# Point mutations in an antibody Fv directed at toxin YoeB

A tyrosine on the N-terminal strand of the bacterial toxin YoeB is the one aromatic residue of the site examined here, and both the heavy and light chains of the Fv reach it. All structures, and the direction of every change in binding, are computational predictions that no measurement has confirmed.

Target sequence: MIEIVYSRSFLKDAKHLPAATQTKLADVIVLLSIHPFDTRLHTKKLSGELTGYFSCRITRDWRVIFLFHDKDTIELLAVGHRKDMYR

Starting Fv: VH: QVQLVQSGAEVKKPGASVKVSCKASGYTFTSYLMNWVRQAPRQGLEWMGMILPYDGDTRYAQKFKDRVTMTRDTSTSTVYMELSSLRSEDTAVYYCARQPQVLHSGALDYWGQGTLVTVSS VL: DIVMTQTPLSLSVTPGQPASISCRSSESLERSYGVYYLYWYLHKPGQPPQLLIYLLDNRFSGVPDRFSGSGSGTDFTLKISRVEAEDVGVYYCMQSVGGRSTFGGGTKVEIK

This is the structural model for those sequences.
């Protein structure tokens, strides 16, 4: 089980999600802690200004941004709508 | 509406084992960690370990790792804690407690009613 | 394991007066900038423990605003601005770094 660390910005973002989306986010976090590259997550390595970060999906329109501290630790950095996430 | 309901009190002899159950309701069982915490008479709270019901993965406090086994049954939304090779020092109230993965991360937000285990010769 | 040390062991407080409980960790509880994995619980007689404060200074739902948490580094404090009869019990700090929790030894609060 990979350790999940929550950034201040992530916690602030998550607080403003609808309750149903927060429930789905909890499921996504479980999957991240087991298999961060599980096909259901649609994890992708980001490039350009976001090199070193990864994204995964909650639903079609919602994204989580994260990074690996090491092979046993993930830090969640942001959650939000896909149109706003790559700024 | 979250409820954690534990099995009833137990009396055991030294050297025996005990298995305490914790049935969860009112939330998605597989998406929250379940912790076990005990309190011996006139002592503080002591964390024993946790289980992720999704896959059954566990982490145990070093003190208990050779004697404790935590399991779950997802079909009944129930977690079990088994403590073996019981000693009189294991006399305590045993609690299950839920750990959320998001806003209250790492907190034990809802607790079972407790199960008294008495180990006497 | 991270050792949590609470002081004092007990407090006797006149109703309406403040109370302050100290907790010290053997190492930093900060795993992300500004996020401390520190928690406070109240264990009232005849009830299971209840969560008061999570992640250093956030009050759990239904916890009165007379309870506040603070701290940094390895030094943490729970304050009760005006102690009431319902606040009687044993208070515990807890750390949860790396998914391995440890509790402080507890602080008993009584009404004088």
């Amino acid at each position: 089980m990979i350790e999940i660390v929550y950034s201040r910005s992530f916690l602030k973002d998550a607080k403003h999600l609808p309750a149903a989306t927060q429930t789905k986010l909890a499921d996504v976090i479980v999957l991240l802690s087991i298999h961060p590259f599980d096909t259901r997550l649609h994890t992708k390595k980001l490039s350009g200004e976001l090199t070193g970060y990864f994204s995964c999906r909650i639903t079609r329109d919602w994204r989580v941004i994260f990074l690996f501290h090491d092979k046993d630790t993930i830090e969640l950095l942001a959650v939000g709508h896909r149109k706003d996430m790559y700024r | 509406q979250v409820q954690l309901v534990q099995s009833g009190a137990e009396v055991k002899k030294p050297g025996a084992s005990v298995k305490v159950s914790c049935k969860a309701s009112g939330y998605t069982f597989t998406s929250y960690l379940m912790n076990w915490v005990r309190q011996a008479p006139r002592q503080g709270l002591e964390w024993m370990g946790m289980i992720l019901p999704y896959d059954g993965d566990t982490r145990y406090a070093q003190k208990f790792k050779d004697r404790v086994t935590m399991t779950r049954d997802t079909s009944t939304s129930t977690v079990y804690m088994e403590l073996s090779s019981l000693r009189s020092e294991d006399t305590a109230v045993y609690y299950c407690a839920r750990q959320p993965q998001v806003l209250h991360s790492g907190a034990l937000d809802y607790w079972g009613q407790g199960t008294l285990v008495t180990v006497s010769s | 394991d991270i050792v949590m040390t609470q002081t004092p062991l007990s407090l006797s407080v006149t109703p309406g007066q403040p109370a302050s409980i100290s907790c010290r960790s053997s190492e930093s509880l900060e795993r992300s900038y500004g996020v401390y994995y520190l928690y406070w619980y109240l264990h009232k007689p005849g009830q299971p423990p209840q969560l008061l404060i999570y992640l250093l200074d956030n009050r759990f739902s239904g916890v009165p605003d007379r309870f506040s948490g603070s701290g940094s580094g390895t030094d943490f404090t729970l304050k009760i601005s005006r102690v009431e009869a319902e606040d009687v019990g044993v208070y515990y700090c807890m750390q949860s770094v790396g998914g391995r929790s440890t509790f402080g030894g507890g602080t008993k609060v009584e009404i004088k």

Residues are numbered sequentially along each chain rather than by an antibody scheme, and those of the Fv are marked heavy or light. Each variant is compared with the parent, the best design up to that point.

(1) If the Fv carries heavy Y54→L in CDR-H2, it is predicted to bind the target far less strongly. The parent's tyrosine lies against target V30 and L31 and hydrogen-bonds to target R40. Leucine keeps the hydrophobic character but has neither the flat ring nor the hydroxyl, which may account for the loss. The variant cannot be placed reliably on the target, so its own contacts are unknown, and it is set aside.

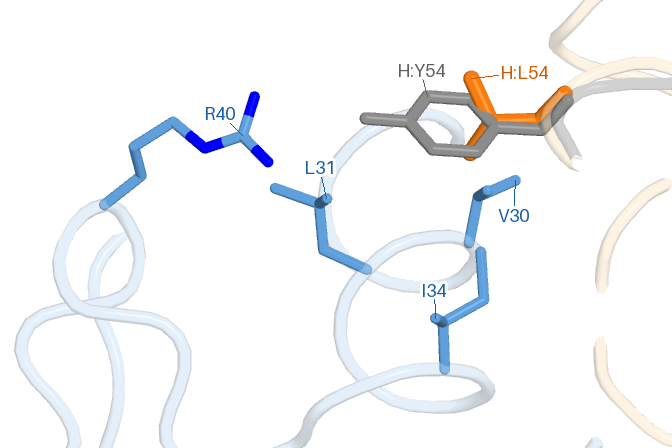
Heavy Y54→L laid onto the parent's pose, with the old side chain in gray, the new one in orange and target V30, L31, I34 and R40 in blue. Each close-up shows one of several predicted models, with close polar atoms joined by dashes; the discussion ignores those that don't recur across predictions.

(2) Heavy D55→S within CDR-H2 is predicted to favor binding. Both side chains rest on target I34, and a small neutral serine plausibly suits that hydrophobic neighbor better than a carboxylate, which is costly to shield from water. Elsewhere, heavy L103 gains contact with target Q22, while target M1 loses its contact with heavy L33 and its backbone hydrogen bond to heavy D57. This variant becomes the parent.

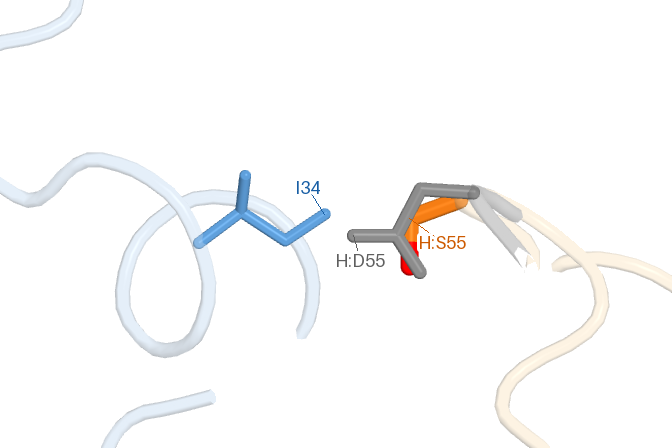
Heavy D55→S beside target I34.

(3) In the light V35→Q variant, the modelled interaction with the target is weakened. This CDR-L1 valine touches target R8 and L11, whereas glutamine retains only R8. A flexible polar amide is probably a poorer partner for the target's leucine than a compact hydrocarbon. The valine stays.

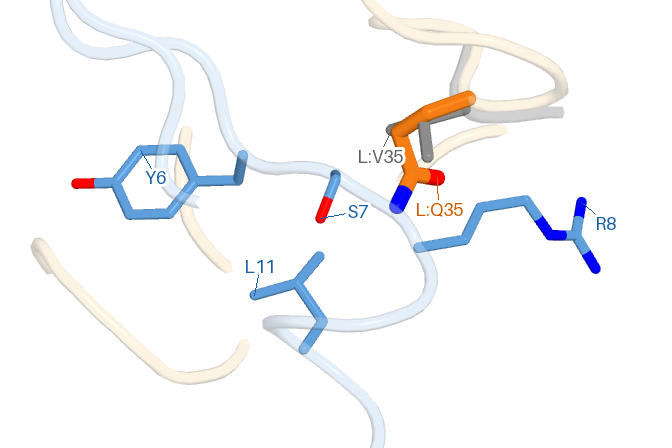
Light V35→Q with target Y6, S7, R8 and L11.

(4) The heavy L52→F variant's predicted grip on the target is far looser than before. This CDR-H2 leucine sits among target M1, V30 and I34, bridging the N-terminus and a helix. No dependable bound structure emerges for the variant, so it is only an inference that a broad, rigid ring fits this space badly. The parent is unchanged.

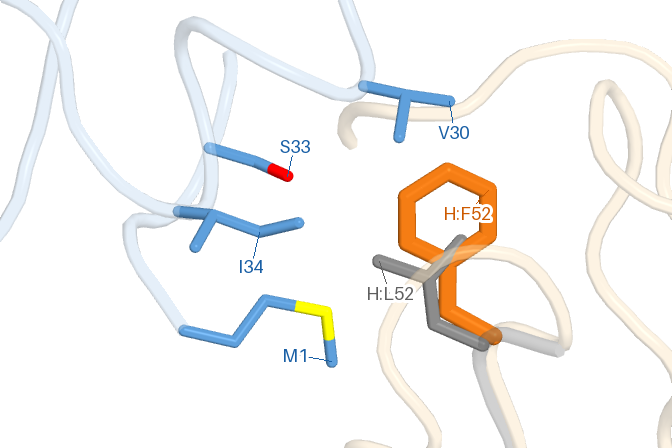
Heavy L52→F laid onto the parent's pose, with target M1, V30, S33 and I34.

(5) If heavy S31→K is introduced into CDR-H1, the Fv is expected to bind much less strongly. The serine hydrogen-bonds to target D27. Lysine could in principle form a salt bridge with that aspartate, but the variant has no trustworthy placement, leaving no contacts to explain the result. An opposite charge nearby does not by itself ensure a gain, and serine is retained.

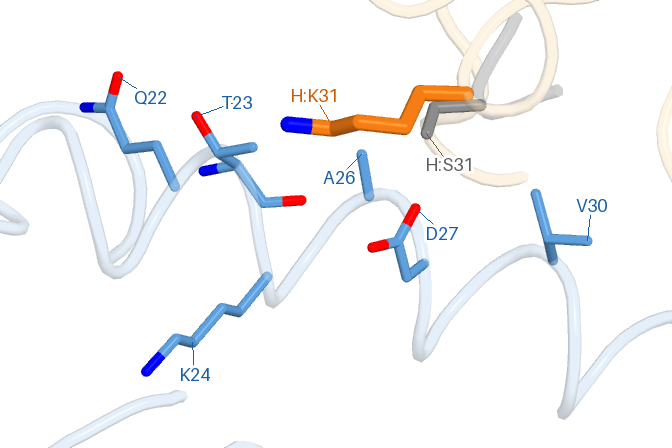
Heavy S31→K laid onto the parent's pose, with target Q22, T23, K24, A26, D27 and V30.

(6) Heavy Q101→V within CDR-H3 favors binding in the prediction. The backbone hydrogen bond to target Y6 and the contact with target I29 persist, and valine adds contact with target A26, although heavy Y54 loses touch with target I34. A short, branched, nonpolar side chain appears to match this hydrophobic helix face better than an amide does. The mutation is carried forward.

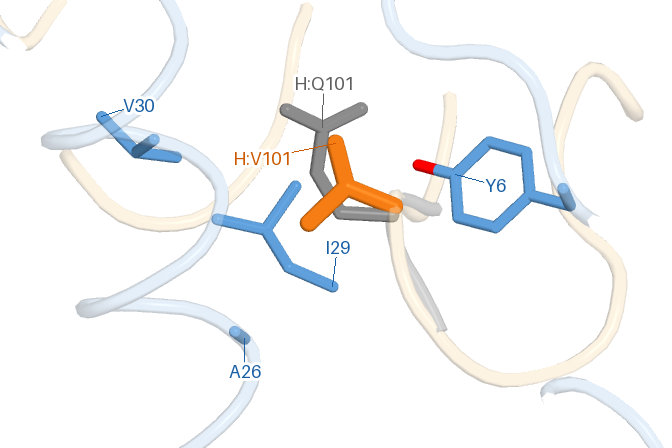
Heavy Q101→V with target Y6, A26, I29 and V30.

(7) In the heavy V102→Y variant, the computed interaction is greatly weakened. Valine lies against target L25 and A26. Tyrosine keeps these, extends to target Y6, A14, Q22 and I29, and hydrogen-bonds to the Q22 backbone. However, contacts vanish between heavy L103 and target Q22, light Y37 and target Y6, and light L55 and target L11. The large ring may win its own contacts by displacing its neighbors. The parent stands.

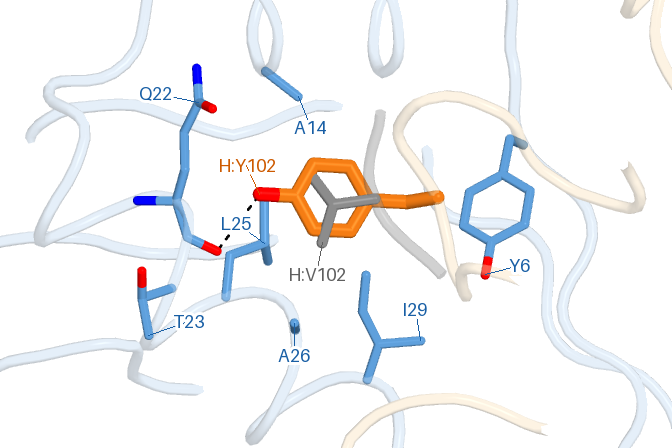
Heavy V102→Y with target Y6, A14, Q22, L25, A26 and I29.

(8) The heavy S105→P variant's modelled grip is far tighter than before. Serine at this CDR-H3 position touches target Y6, and proline reaches target L11 as well. Heavy L103 shifts from target K15 to A14, and light Y37 gives up its packing against target Y6. Proline's nonpolar ring probably complements the target's tyrosine and leucine, and its restricted backbone may also steady the loop. This variant is the new parent.

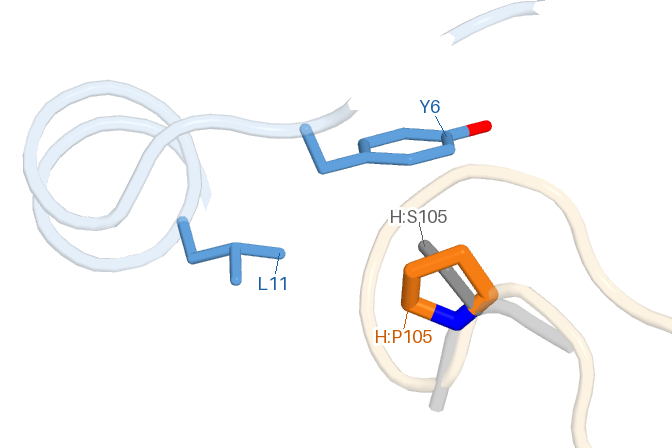
Heavy S105→P with target Y6 and L11.

(9) If the parent receives heavy S31→W, it is predicted to bind less strongly. Like serine, tryptophan hydrogen-bonds to target D27, and it also spreads over target T23, A26 and D27, while heavy Y54 regains target I34. These added contacts do not explain the decline. The mutation is dropped.

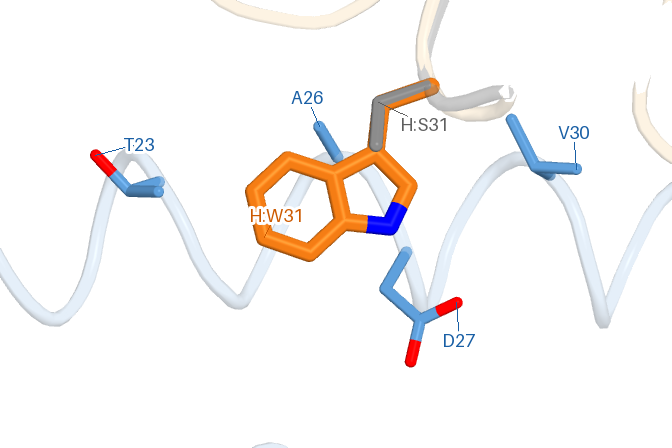
Heavy S31→W with target T23, A26, D27 and V30.

(10) Light V35→W within CDR-L1 strongly disfavors predicted binding. In the current parent, valine meets target S7, R8 and L11. Tryptophan loses S7, and although the light G34 backbone gains a hydrogen bond to target R8, heavy L103 parts from target A14 and light L55 from target L11. Taken with the glutamine variant, this suggests that the position suits a compact nonpolar residue. Valine is kept.

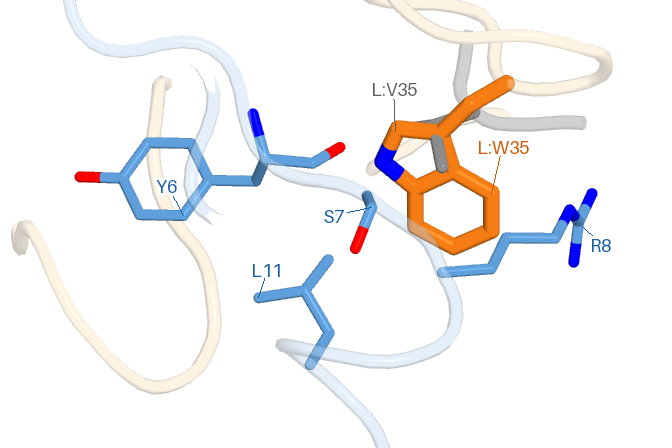
Light V35→W with target Y6, S7, R8 and L11.

(11) In the light Y33→G variant, the predicted interaction is essentially preserved. This CDR-L1 tyrosine only grazes target R8, as does glycine, and light Y37 recovers its packing against target Y6. An aromatic ring with so little contact seems to contribute little. With no clear gain, the parent remains.

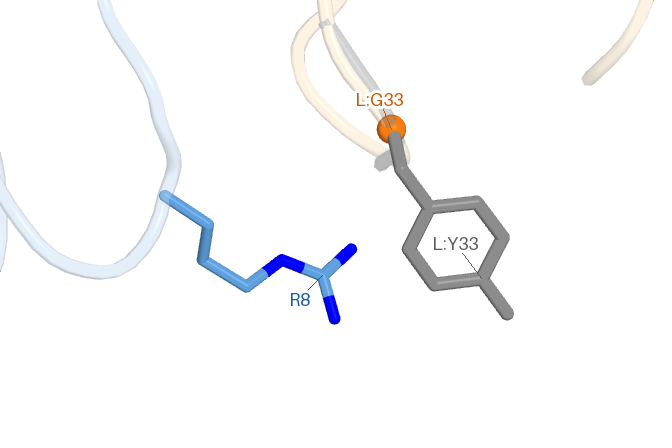
Light Y33→G beside target R8.

(12) The heavy V101→I variant's computed grip is looser than before. Isoleucine preserves the backbone hydrogen bond to target Y6 and the contact with target I29 but loses target A26, while heavy Y54 picks up target I34. Glutamine also lacked the A26 contact, so valine's advantage probably depends on its size as well as its hydrophobicity. The parent keeps valine.

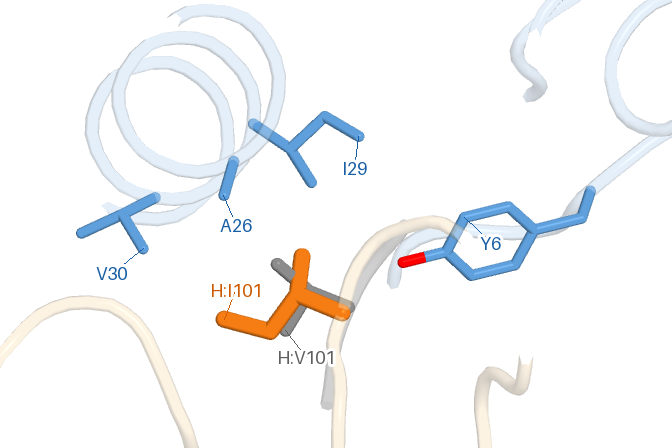
Heavy V101→I with target Y6, A26, I29 and V30.

(13) If heavy R59→K is made in CDR-H2, the Fv is expected to bind about as strongly as before. Arginine hydrogen-bonds to the backbone of target M1, a residue that lysine merely brushes. The hydrogen bond from the light G98 backbone to target E3 also disappears. These bonds may be worth little overall because water can replace them. The mutation is not adopted.

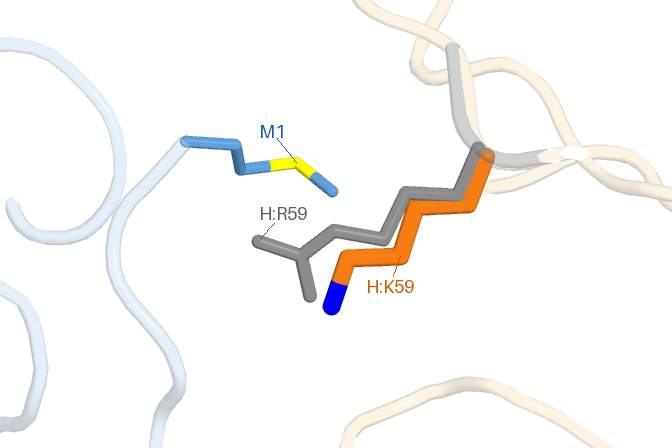
Heavy R59→K beside target M1.

(14) Heavy L52→Y within CDR-H2 is predicted to disfavor binding. Tyrosine retains target M1 but loses the leucine's contacts with target V30 and I34. Target M1 also loses its contact with heavy M50 and its hydrogen bond to heavy R59. New contacts of heavy Y54 with target I34 and heavy L103 with target K15 apparently do not compensate. As with phenylalanine, a ring seems a poor shape here, and leucine stays.

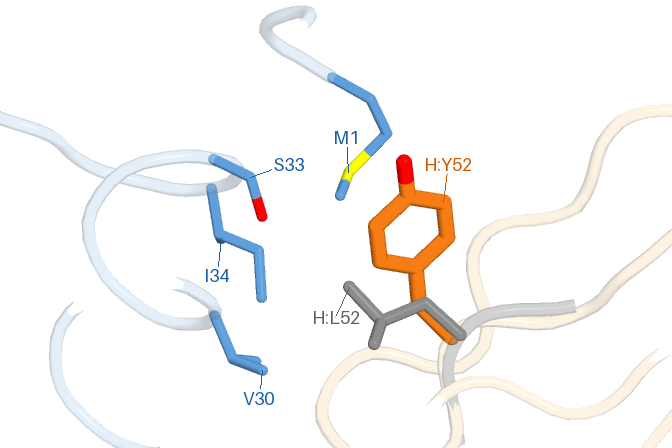
Heavy L52→Y with target M1, V30, S33 and I34.

(15) In the heavy S31→E variant, the modelled interaction is roughly preserved. Glutamate trades the hydrogen bond to target D27 for packing against target A26 and D27, bringing like charges close together. The packing may offset the repulsion, but simple charge pairing cannot explain why glutamate fares better than lysine. The parent is retained.

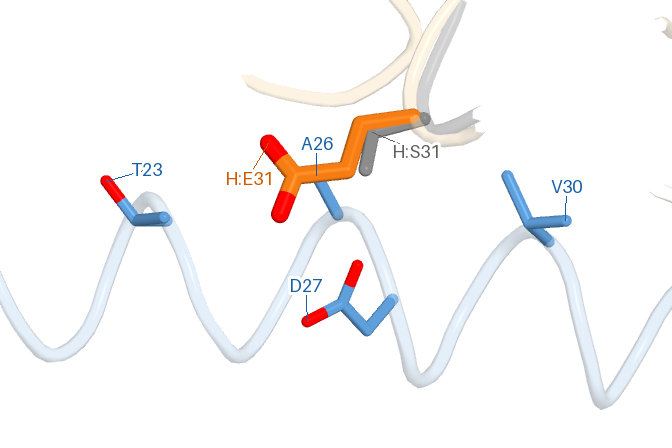
Heavy S31→E with target T23, A26, D27 and V30.

(16) The light R31→E variant's predicted grip is neither clearly tighter nor looser than before. The CDR-L1 arginine's salt bridge to target E3 gives way to a close pair of negative charges, while contact with target V5 persists. Solvent may screen these charges enough that their sign matters little. The arginine is kept.

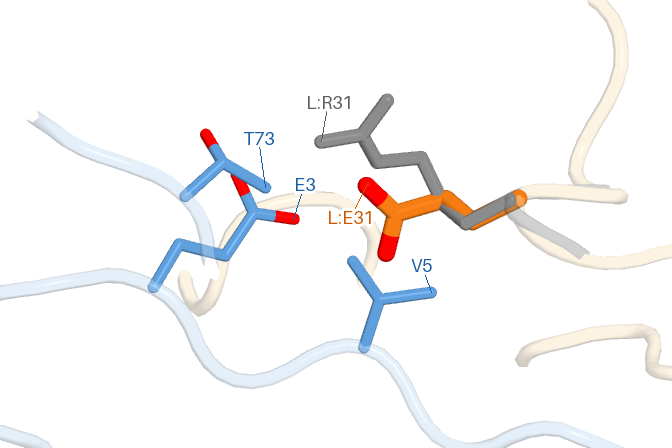
Light R31→E with target E3, V5 and T73.

The best design is variant 8, which combines heavy D55→S, Q101→V and S105→P and is predicted to bind far more strongly than the starting Fv.

Final Fv: VH: QVQLVQSGAEVKKPGASVKVSCKASGYTFTSYLMNWVRQAPRQGLEWMGMILPYSGDTRYAQKFKDRVTMTRDTSTSTVYMELSSLRSEDTAVYYCARQPVVLHPGALDYWGQGTLVTVSS VL: DIVMTQTPLSLSVTPGQPASISCRSSESLERSYGVYYLYWYLHKPGQPPQLLIYLLDNRFSGVPDRFSGSGSGTDFTLKISRVEAEDVGVYYCMQSVGGRSTFGGGTKVEIK

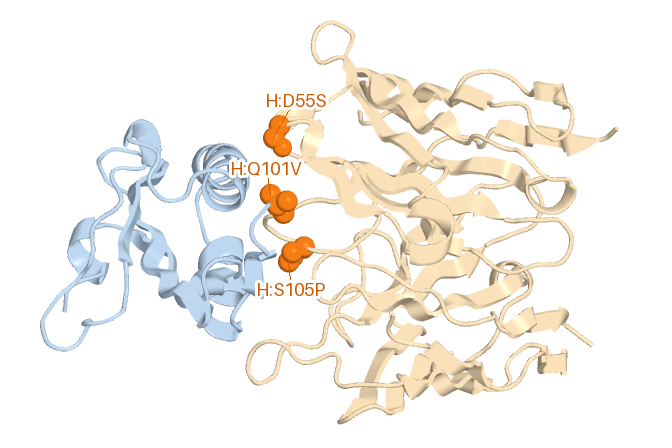
The final complex, with the target in pale blue, the Fv in pale orange and the side chains that differ from the start as orange spheres.

The predictions favor closely fitted nonpolar side chains against target Y6 and the adjoining helices. In CDR-H3, that means valine at heavy 101 against target A26 and I29, valine at heavy 102 against target L25 and A26, and proline at heavy 105 against target Y6 and L11. Around them, they favor valine at light 35 near target L11, leucine at heavy 52 among target M1, V30 and I34, tyrosine at heavy 54 reaching target R40, and neutral serine over aspartate at heavy 55.

Light 31, light 33 and heavy 59 tolerate the substitutions tried, and heavy 31 accepts serine or glutamate but not lysine or tryptophan. The predictions argue against replacing the heavy 54 ring with leucine, putting longer side chains at heavy 101 or light 35, and placing aromatic rings at heavy 52, heavy 102 or light 35, even where the larger residue touches more of the target.